Biochemist: The target is a fluoroacetyl-CoA-specific thioesterase-like domain-containing protein from Thermotogota: MTNLELLRGQSKTVERVVDESCLWNEDQEMAMFSYASTSGLSALVFHVAYEMIQPFLDENEVSVVIAADVRHISPVHVSERLAVGVKVIDIQDNRIKMRGVIMKGESKVLEMEFVRAVVSRNYLRRISIEKTT

The starting nanobody, numbered sequentially, is: QVQLQESGGGLVQAGGSLRLSCAASGYTSGIQVVGWYRQAPGKEREFVAAIYWDGDTNYADSVKGRFTISRDNAKNTVYLQMNSLKPEDTAVYYCAAAVRDPGGLAYWGQGTQVTVSS

This is the structural model for those sequences.
Amino acid sequence: MTNLELLRGQSKTVERVVDESCLWNEDQEMAMFSYASTSGLSALVFHVAYEMIQPFLDENEVSVVIAADVRHISPVHVSERLAVGVKVIDIQDNRIKMRGVIMKGESKVLEMEFVRAVVSRNYLRRISIEKTT
Amino acid sequence: QVQLQESGGGLVQAGGSLRLSCAASGYTSGIQVVGWYRQAPGKEREFVAAIYWDGDTNYADSVKGRFTISRDNAKNTVYLQMNSLKPEDTAVYYCAAAVRDPGGLAYWGQGTQVTVSS
Repeated sequence: MTNLELLRGQSKTVERVVDESCLWNEDQEMAMFSYASTSGLSALVFHVAYEMIQPFLDENEVSVVIAADVRHISPVHVSERLAVGVKVIDIQDNRIKMRGVIMKGESKVLEMEFVRAVVSRNYLRRISIEKTT
Repeated sequence: QVQLQESGGGLVQAGGSLRLSCAASGYTSGIQVVGWYRQAPGKEREFVAAIYWDGDTNYADSVKGRFTISRDNAKNTVYLQMNSLKPEDTAVYYCAAAVRDPGGLAYWGQGTQVTVSS
């Protein structure tokens, strides 16, 4: 049984404060209202999942998001305090299927299904070096 | 190589407590996380709790507030304190370790039976 199989059925929920990196500023007029963007909120979910997964990988492995289906349900602002939860749904080969949710109190802010792939750090380094030489 | 040995299982009445131990030997400095898993007859193995190299912990929802995972680095031992036990906690409990070694293989103990009578 692989280290990856140890993740099956795990979930993690953490508290996060929405900071400026999440600011929705595509529309300059609306930026003054300090709404959080869907992409910024999605990054909170992805980072929690990354932190949960990486300790189970060997030193030459990293996980990356390769697919996501996101539903942004209700608005939130920069500085708000949210609960960010992730859950492992399935593991097949090097792919980890996950669900994510963001809550403000009892109200759902965002939900998603996403897939992380475990890939070689050495392979990624080698491709990057070959492009620059 | 890492070897894991569980102990502390047994028969207990509902509402009671047990403390499981997982003693690690061999290449223990490479351990990144130790977890407890359980399997009841006819069911899939499920996650119970984990402790990470930095001391962070994670629990399944079904055991939060009742179970506590801890580590004694001097003894290379991880404990699972199980309180307020219920008949549905009856299972074989396994400890497992993820290590930094190439190949990404987990190390498993042999399991210890926990039986909670009503």

Structural biologist: All structures and binding changes here are computed predictions, not measurements.

Biochemist: The first round swaps nanobody Tyr52 to Trp and Gly104 to Asn. What happens?

Structural biologist: Tyr52 rests against target Pro55 and Phe56, while Gly104 hydrogen-bonds backbone to backbone with target Asn3. The variant is expected to be a weaker binder. It cannot be placed reliably, though either larger side chain might crowd the interface.

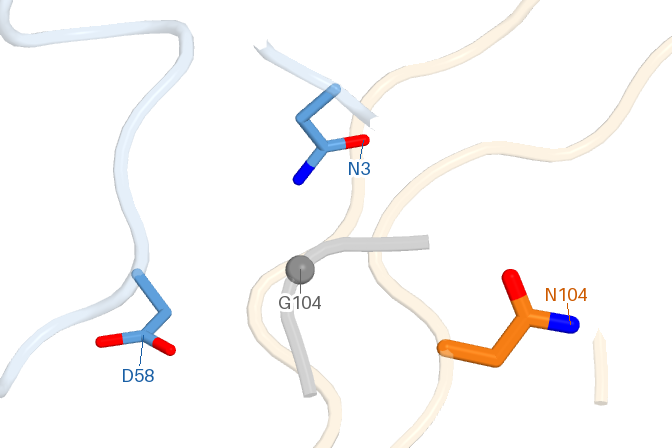
Gly104 to Asn, overlaid on the earlier pose, with the old residue gray, the new orange, and target Asn3 and Asp58 blue. The close-ups each come from a single predicted structure, whose polar contacts are dashed; the text follows the consensus of the predictions, so the two can differ.

Biochemist: What about Arg100 to Gly with Gly104 to Thr?

Structural biologist: Arg100 grazes target Asp58 and Glu59; Gly104 has that backbone bond. Again a weaker binder is expected, with no dependable pose. Position 104 may need glycine's flexibility, but neither round isolates it.

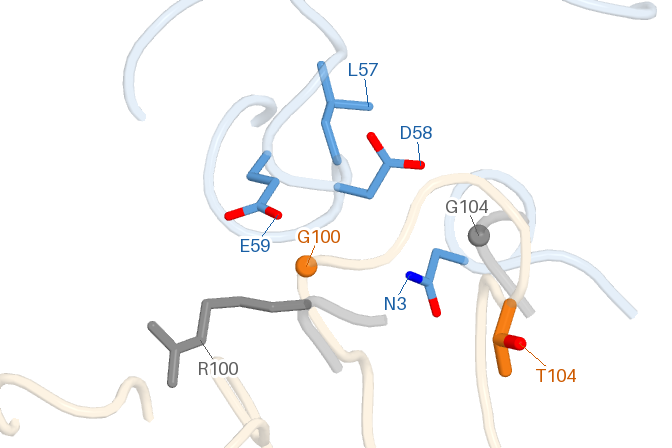
Arg100 to Gly and Gly104 to Thr, overlaid on the earlier pose near target Asn3, Asp58 and Glu59.

Biochemist: And Leu105 to Asn?

Structural biologist: Leu105 brushes target Met1, Thr2 and Asn3. Predicted binding is about the same, so the start remains the incumbent. Asn105 hydrogen-bonds to Asn3 through its backbone, apparently adding little.

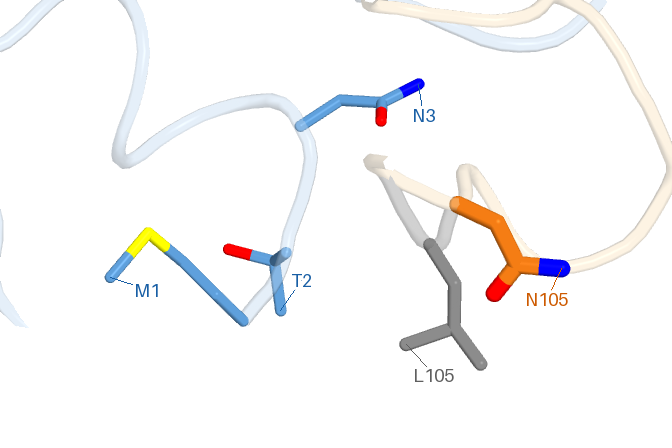
Leu105 to Asn beside target Met1, Thr2 and Asn3.

Biochemist: Asp56 to Asn with Ala106 to Phe?

Structural biologist: Asp56 forms a salt bridge with target Lys12. Ala106 touches target Leu6, and its backbone bonds to Met1 and Asn3. This is expected to be a weaker binder. Its placement is uncertain; lost charge or added bulk could be responsible.

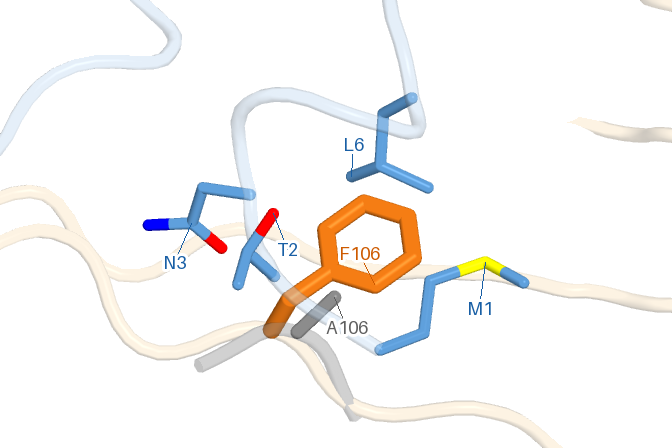
Ala106 to Phe, overlaid on the earlier pose near target Met1, Asn3 and Leu6.

Biochemist: How do Ala98 to Ile and Asp101 to Ser fare?

Structural biologist: Ala98 contacts target Asn3 and Phe56, and Asp101 skims target Asp58. The pair is expected to make a stronger binder, which becomes the incumbent. Ile98 meets Phe56, Ser101 stays peripheral, and nanobody Tyr52 gains a hydrogen bond to target Met52's backbone, although three others disappear. Isoleucine may cover the aromatic ring better.

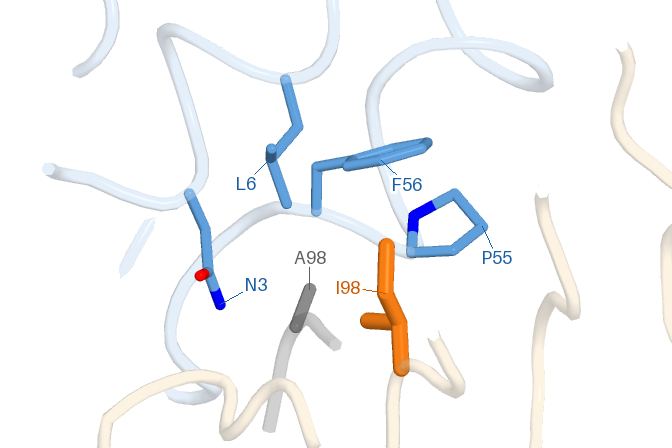
Ala98 to Ile among target Asn3, Leu6, Pro55 and Phe56.

Biochemist: What does Gly103 to Asp do in CDR3?

Structural biologist: Gly103's backbone bonds to target Asp58. A stronger binder is expected, and the swap stays. Asp103 has no persistent contact, but nanobody Arg100 now meets target Glu59, and Gly104 regains its bond to target Asn3's backbone. The benefit may come from loop shape.

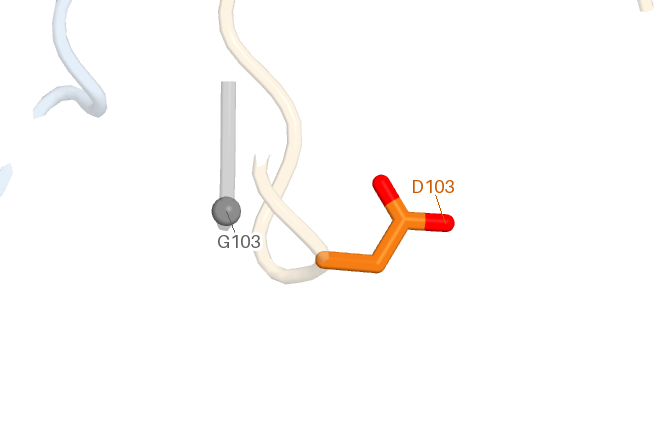
Gly103 to Asp, with the earlier binder overlaid on the variant's pose.

Biochemist: Tyr52 to Ile with Ile98 to Met?

Structural biologist: Tyr52 lies against target Met52, Pro55 and Phe56, bonding to Met52's backbone; Ile98 here touches target Asn3, Leu6 and Phe56. The result is expected to be a far weaker binder. No reliable pose emerges, perhaps because both swaps disturb packing around Phe56.

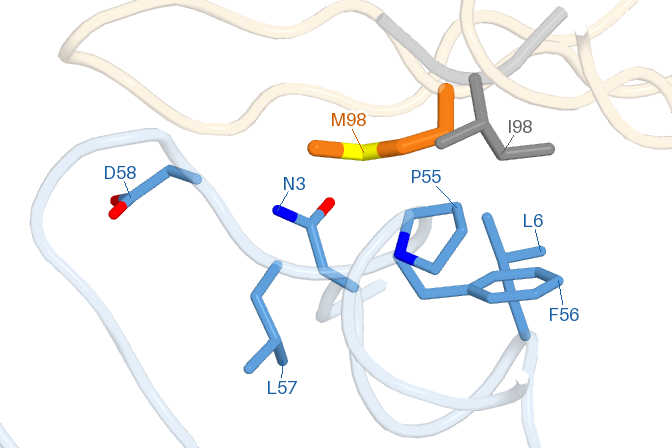
Ile98 to Met near target Asn3, Leu6, Pro55 and Phe56.

Biochemist: And Pro102 to His with Leu105 to Ser?

Structural biologist: Pro102 grazes target Asp58, and Leu105 the target's first three residues. The expectation is a weaker binder. Both replacements make only glancing contact, while backbone bonds from nanobody Gly104 and Ala106 to target Asn3 change or vanish, suggesting a shifted loop.

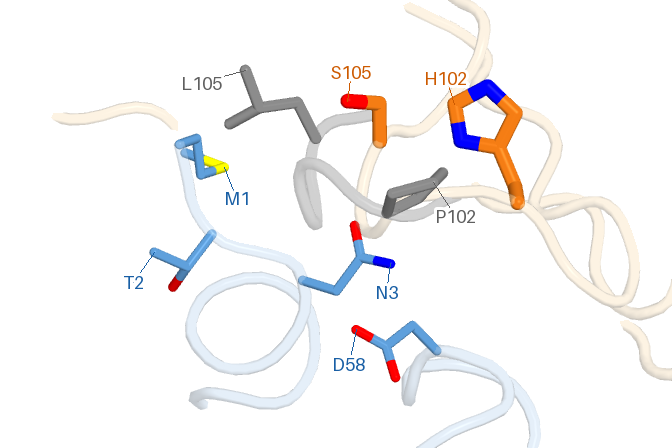
Pro102 to His and Leu105 to Ser with target Met1, Thr2, Asn3 and Asp58.

Biochemist: What about Asn58 to Ser with Pro102 to Asn?

Structural biologist: Asn58 leans on target Lys12, and Pro102 still skims target Asp58. This is expected to be a stronger binder, so both carry forward. Asn102 holds no steady contact, but Ser58 hydrogen-bonds to target Gln10 and Ser11's backbone. Nanobody Tyr59 also pairs backbones with Ser11, so the smaller serine may let CDR2 settle against that strand.

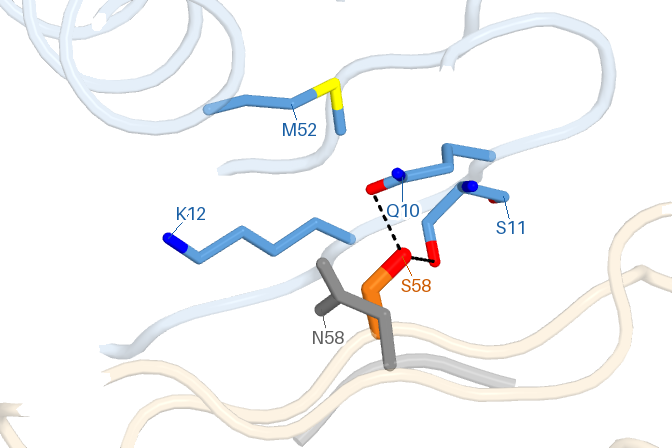
Asn58 to Ser with target Gln10, Ser11, Lys12 and Met52.

Biochemist: Asp56 to Glu with Ile98 to Phe?

Structural biologist: Asp56 pairs with target Lys12, and Ile98 contacts target Phe56. Expected binding is essentially unchanged, and the incumbent stands. Glu56 keeps the salt bridge and adds one to target Arg16, while Phe98 also reaches target Leu6. Repulsion between Glu56 and target Glu51, plus two lost hydrogen bonds, may offset those gains.

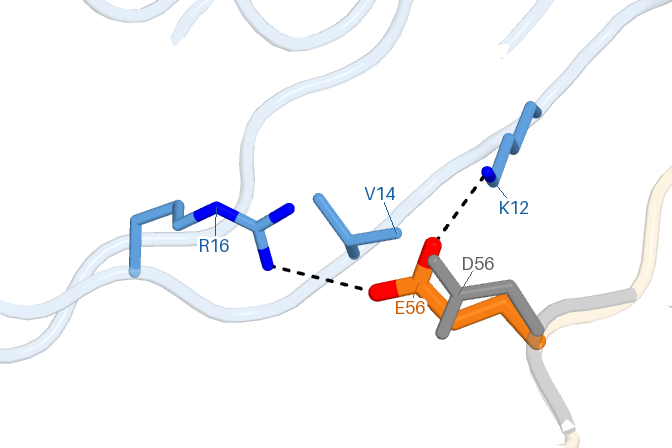
Asp56 to Glu beside target Lys12, Val14 and Arg16.

Biochemist: Trp53 to Arg, in CDR2?

Structural biologist: Trp53 has no lasting target contact. The variant is expected to be a stronger binder and becomes the incumbent. Arg53 has none either, so the contacts don't explain the gain.

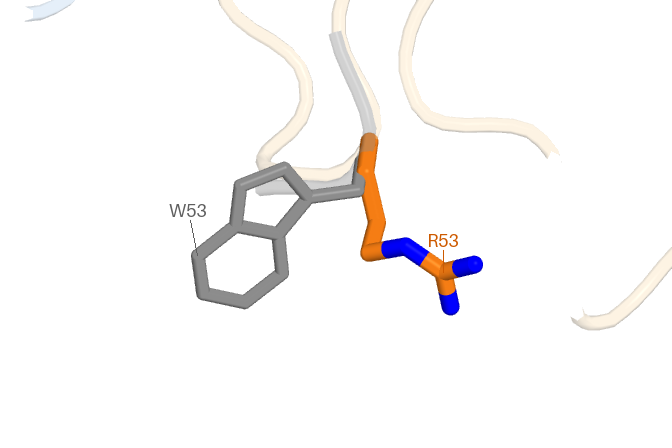
Trp53 to Arg, with no target residue close enough to draw.

Biochemist: Val34 to Thr, in CDR1?

Structural biologist: Val34 also lacks a steady target partner. A comparable binder is expected, so valine stays. Thr34 changes no contacts, which probably explains the indifference.

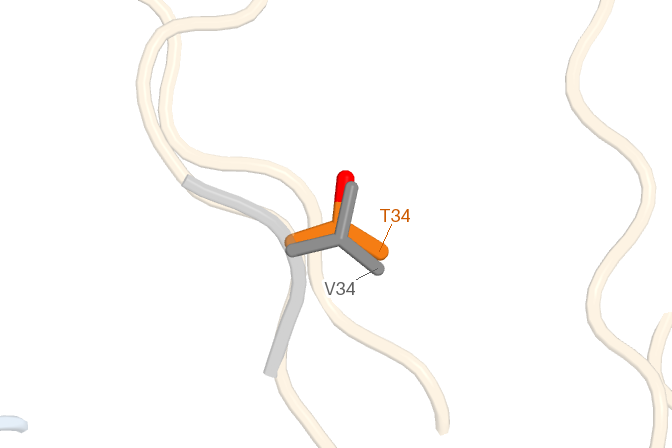
Val34 to Thr, with no target residue nearby.

Biochemist: How about Tyr52 to Phe with Asn102 to Asp?

Structural biologist: Besides its packing, Tyr52 now hydrogen-bonds to target Gln10 and Met52's backbone; Asn102 brushes target Asp58 and Glu59. A far weaker binder is expected. There is no trustworthy pose, but phenylalanine lacks the bonding hydroxyl and aspartate brings negative charge toward two acids. Either could hurt.

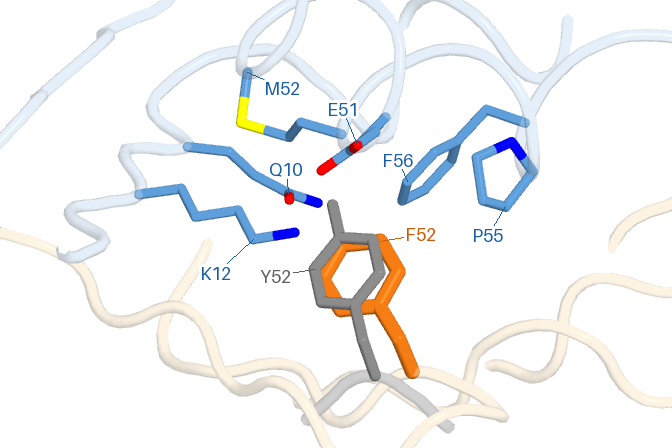
Tyr52 to Phe among target Gln10, Met52, Pro55 and Phe56.

Biochemist: Val33 to Thr with Ser58 to Gly?

Structural biologist: Val33 sits against target Pro55 and Phe56, and Ser58 bonds to target Gln10 and Ser11. This is expected to be a weaker binder. Both replacements barely reach the target, and nanobody Tyr52 loses Pro55 and Phe56. Added polarity at 33 and the missing hydroxyl at 58 are both plausible causes.

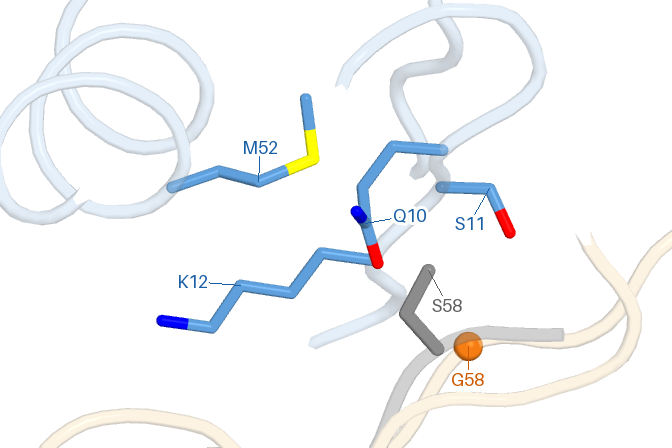
Ser58 to Gly near target Gln10, Ser11, Lys12 and Met52.

Biochemist: And Asp56 to Asn alone?

Structural biologist: Asp56 has both packing and a salt bridge with target Lys12. The swap is expected to give a weaker binder. Asn56 retains only the packing, suggesting that the charge matters.

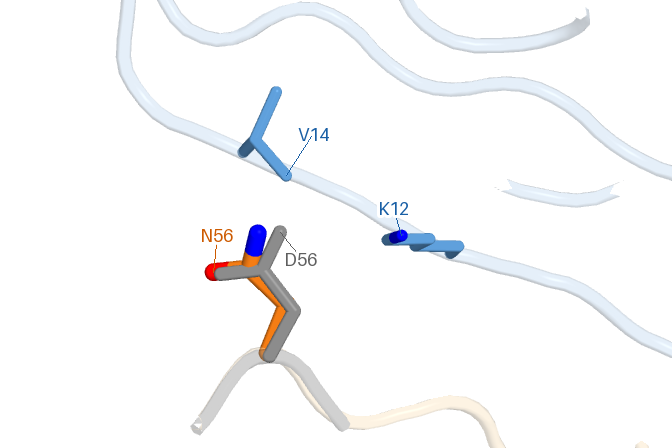
Asp56 to Asn beside target Lys12 and Val14.

Biochemist: What about Ile98 to Ala?

Structural biologist: Ile98 rests on target Phe56. With alanine, the design is expected to be a far weaker binder. Ala98 still touches Phe56, but nanobody Tyr52, Ser58 and Tyr59 each lose a hydrogen bond, though others form elsewhere. Hydrophobic bulk here seems to help seat CDR2.

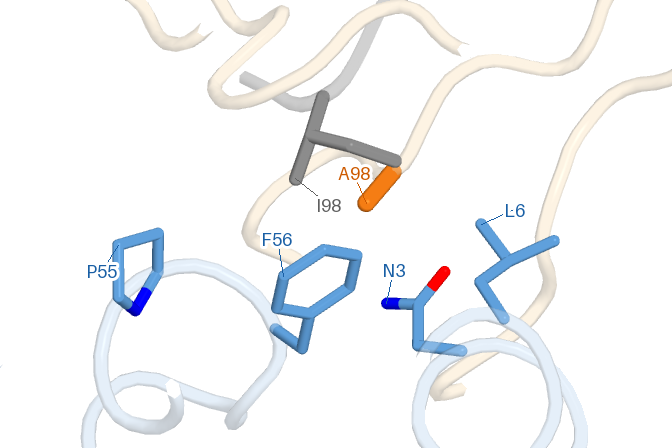
Ile98 to Ala among target Asn3, Leu6, Pro55 and Phe56.

Biochemist: Tyr59 to Asp with Ala106 to Gln?

Structural biologist: Tyr59 pairs backbones with target Ser11, while Ala106 now only grazes target Asn3 and Leu6. A stronger binder is expected, and both swaps stay. Asp59 preserves the pairing; Gln106 hydrogen-bonds to target Asn3 and Met1's backbone and lies against Leu6. Glutamine's reach plausibly helps, although neither swap is isolated.

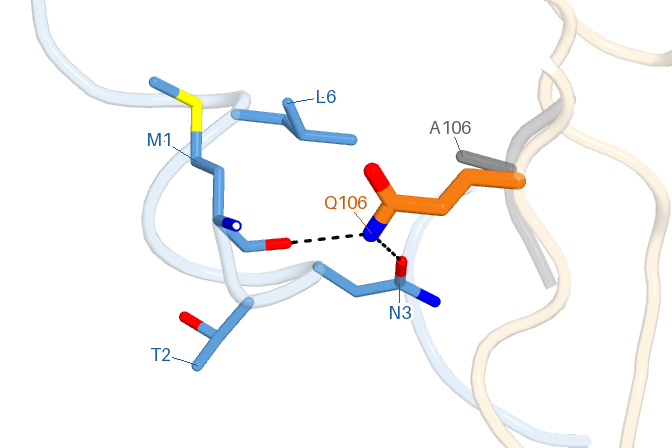
Ala106 to Gln with target Met1, Thr2, Asn3 and Leu6.

Biochemist: Which design is best overall?

Structural biologist: That incumbent, carrying Arg53, Ser58, Asp59, Ile98, Ser101, Asn102, Asp103 and Gln106, is expected to be a far stronger binder than the start: QVQLQESGGGLVQAGGSLRLSCAASGYTSGIQVVGWYRQAPGKEREFVAAIYRDGDTSDADSVKGRFTISRDNAKNTVYLQMNSLKPEDTAVYYCAAIVRSNDGLQYWGQGTQVTVSS

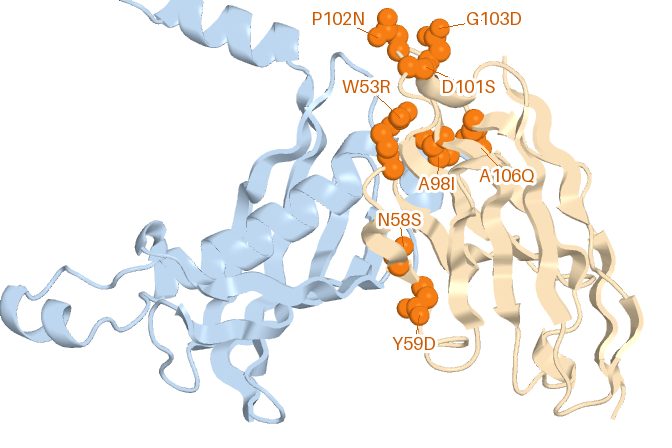
The final complex, target pale blue and binder pale orange, with changed side chains as orange spheres.

Biochemist: So what does this target want from a binder?

Structural biologist: The predictions favor covering the target's helical Pro55 and Phe56 patch with nonpolar Val33, Tyr52 with its ring and hydroxyl, and a substantial hydrophobe such as Ile98. Along the target's Gln10 to Lys12 stretch, they favor an acid at binder position 56, a small hydrogen-bonding residue at 58 and backbone pairing at 59. Binder Gln106 suits the target's amino terminus, while framework Tyr37 and Trp108, never varied, cover target Leu6. Binder Arg53 and Asp103 are favored without steady contacts.

They argue against shrinking binder position 98 to alanine or neutralizing 56. Less certainly, since those swaps come in pairs, they disfavor replacing Tyr52 or Gly104, making 33 polar or reducing 58 to glycine.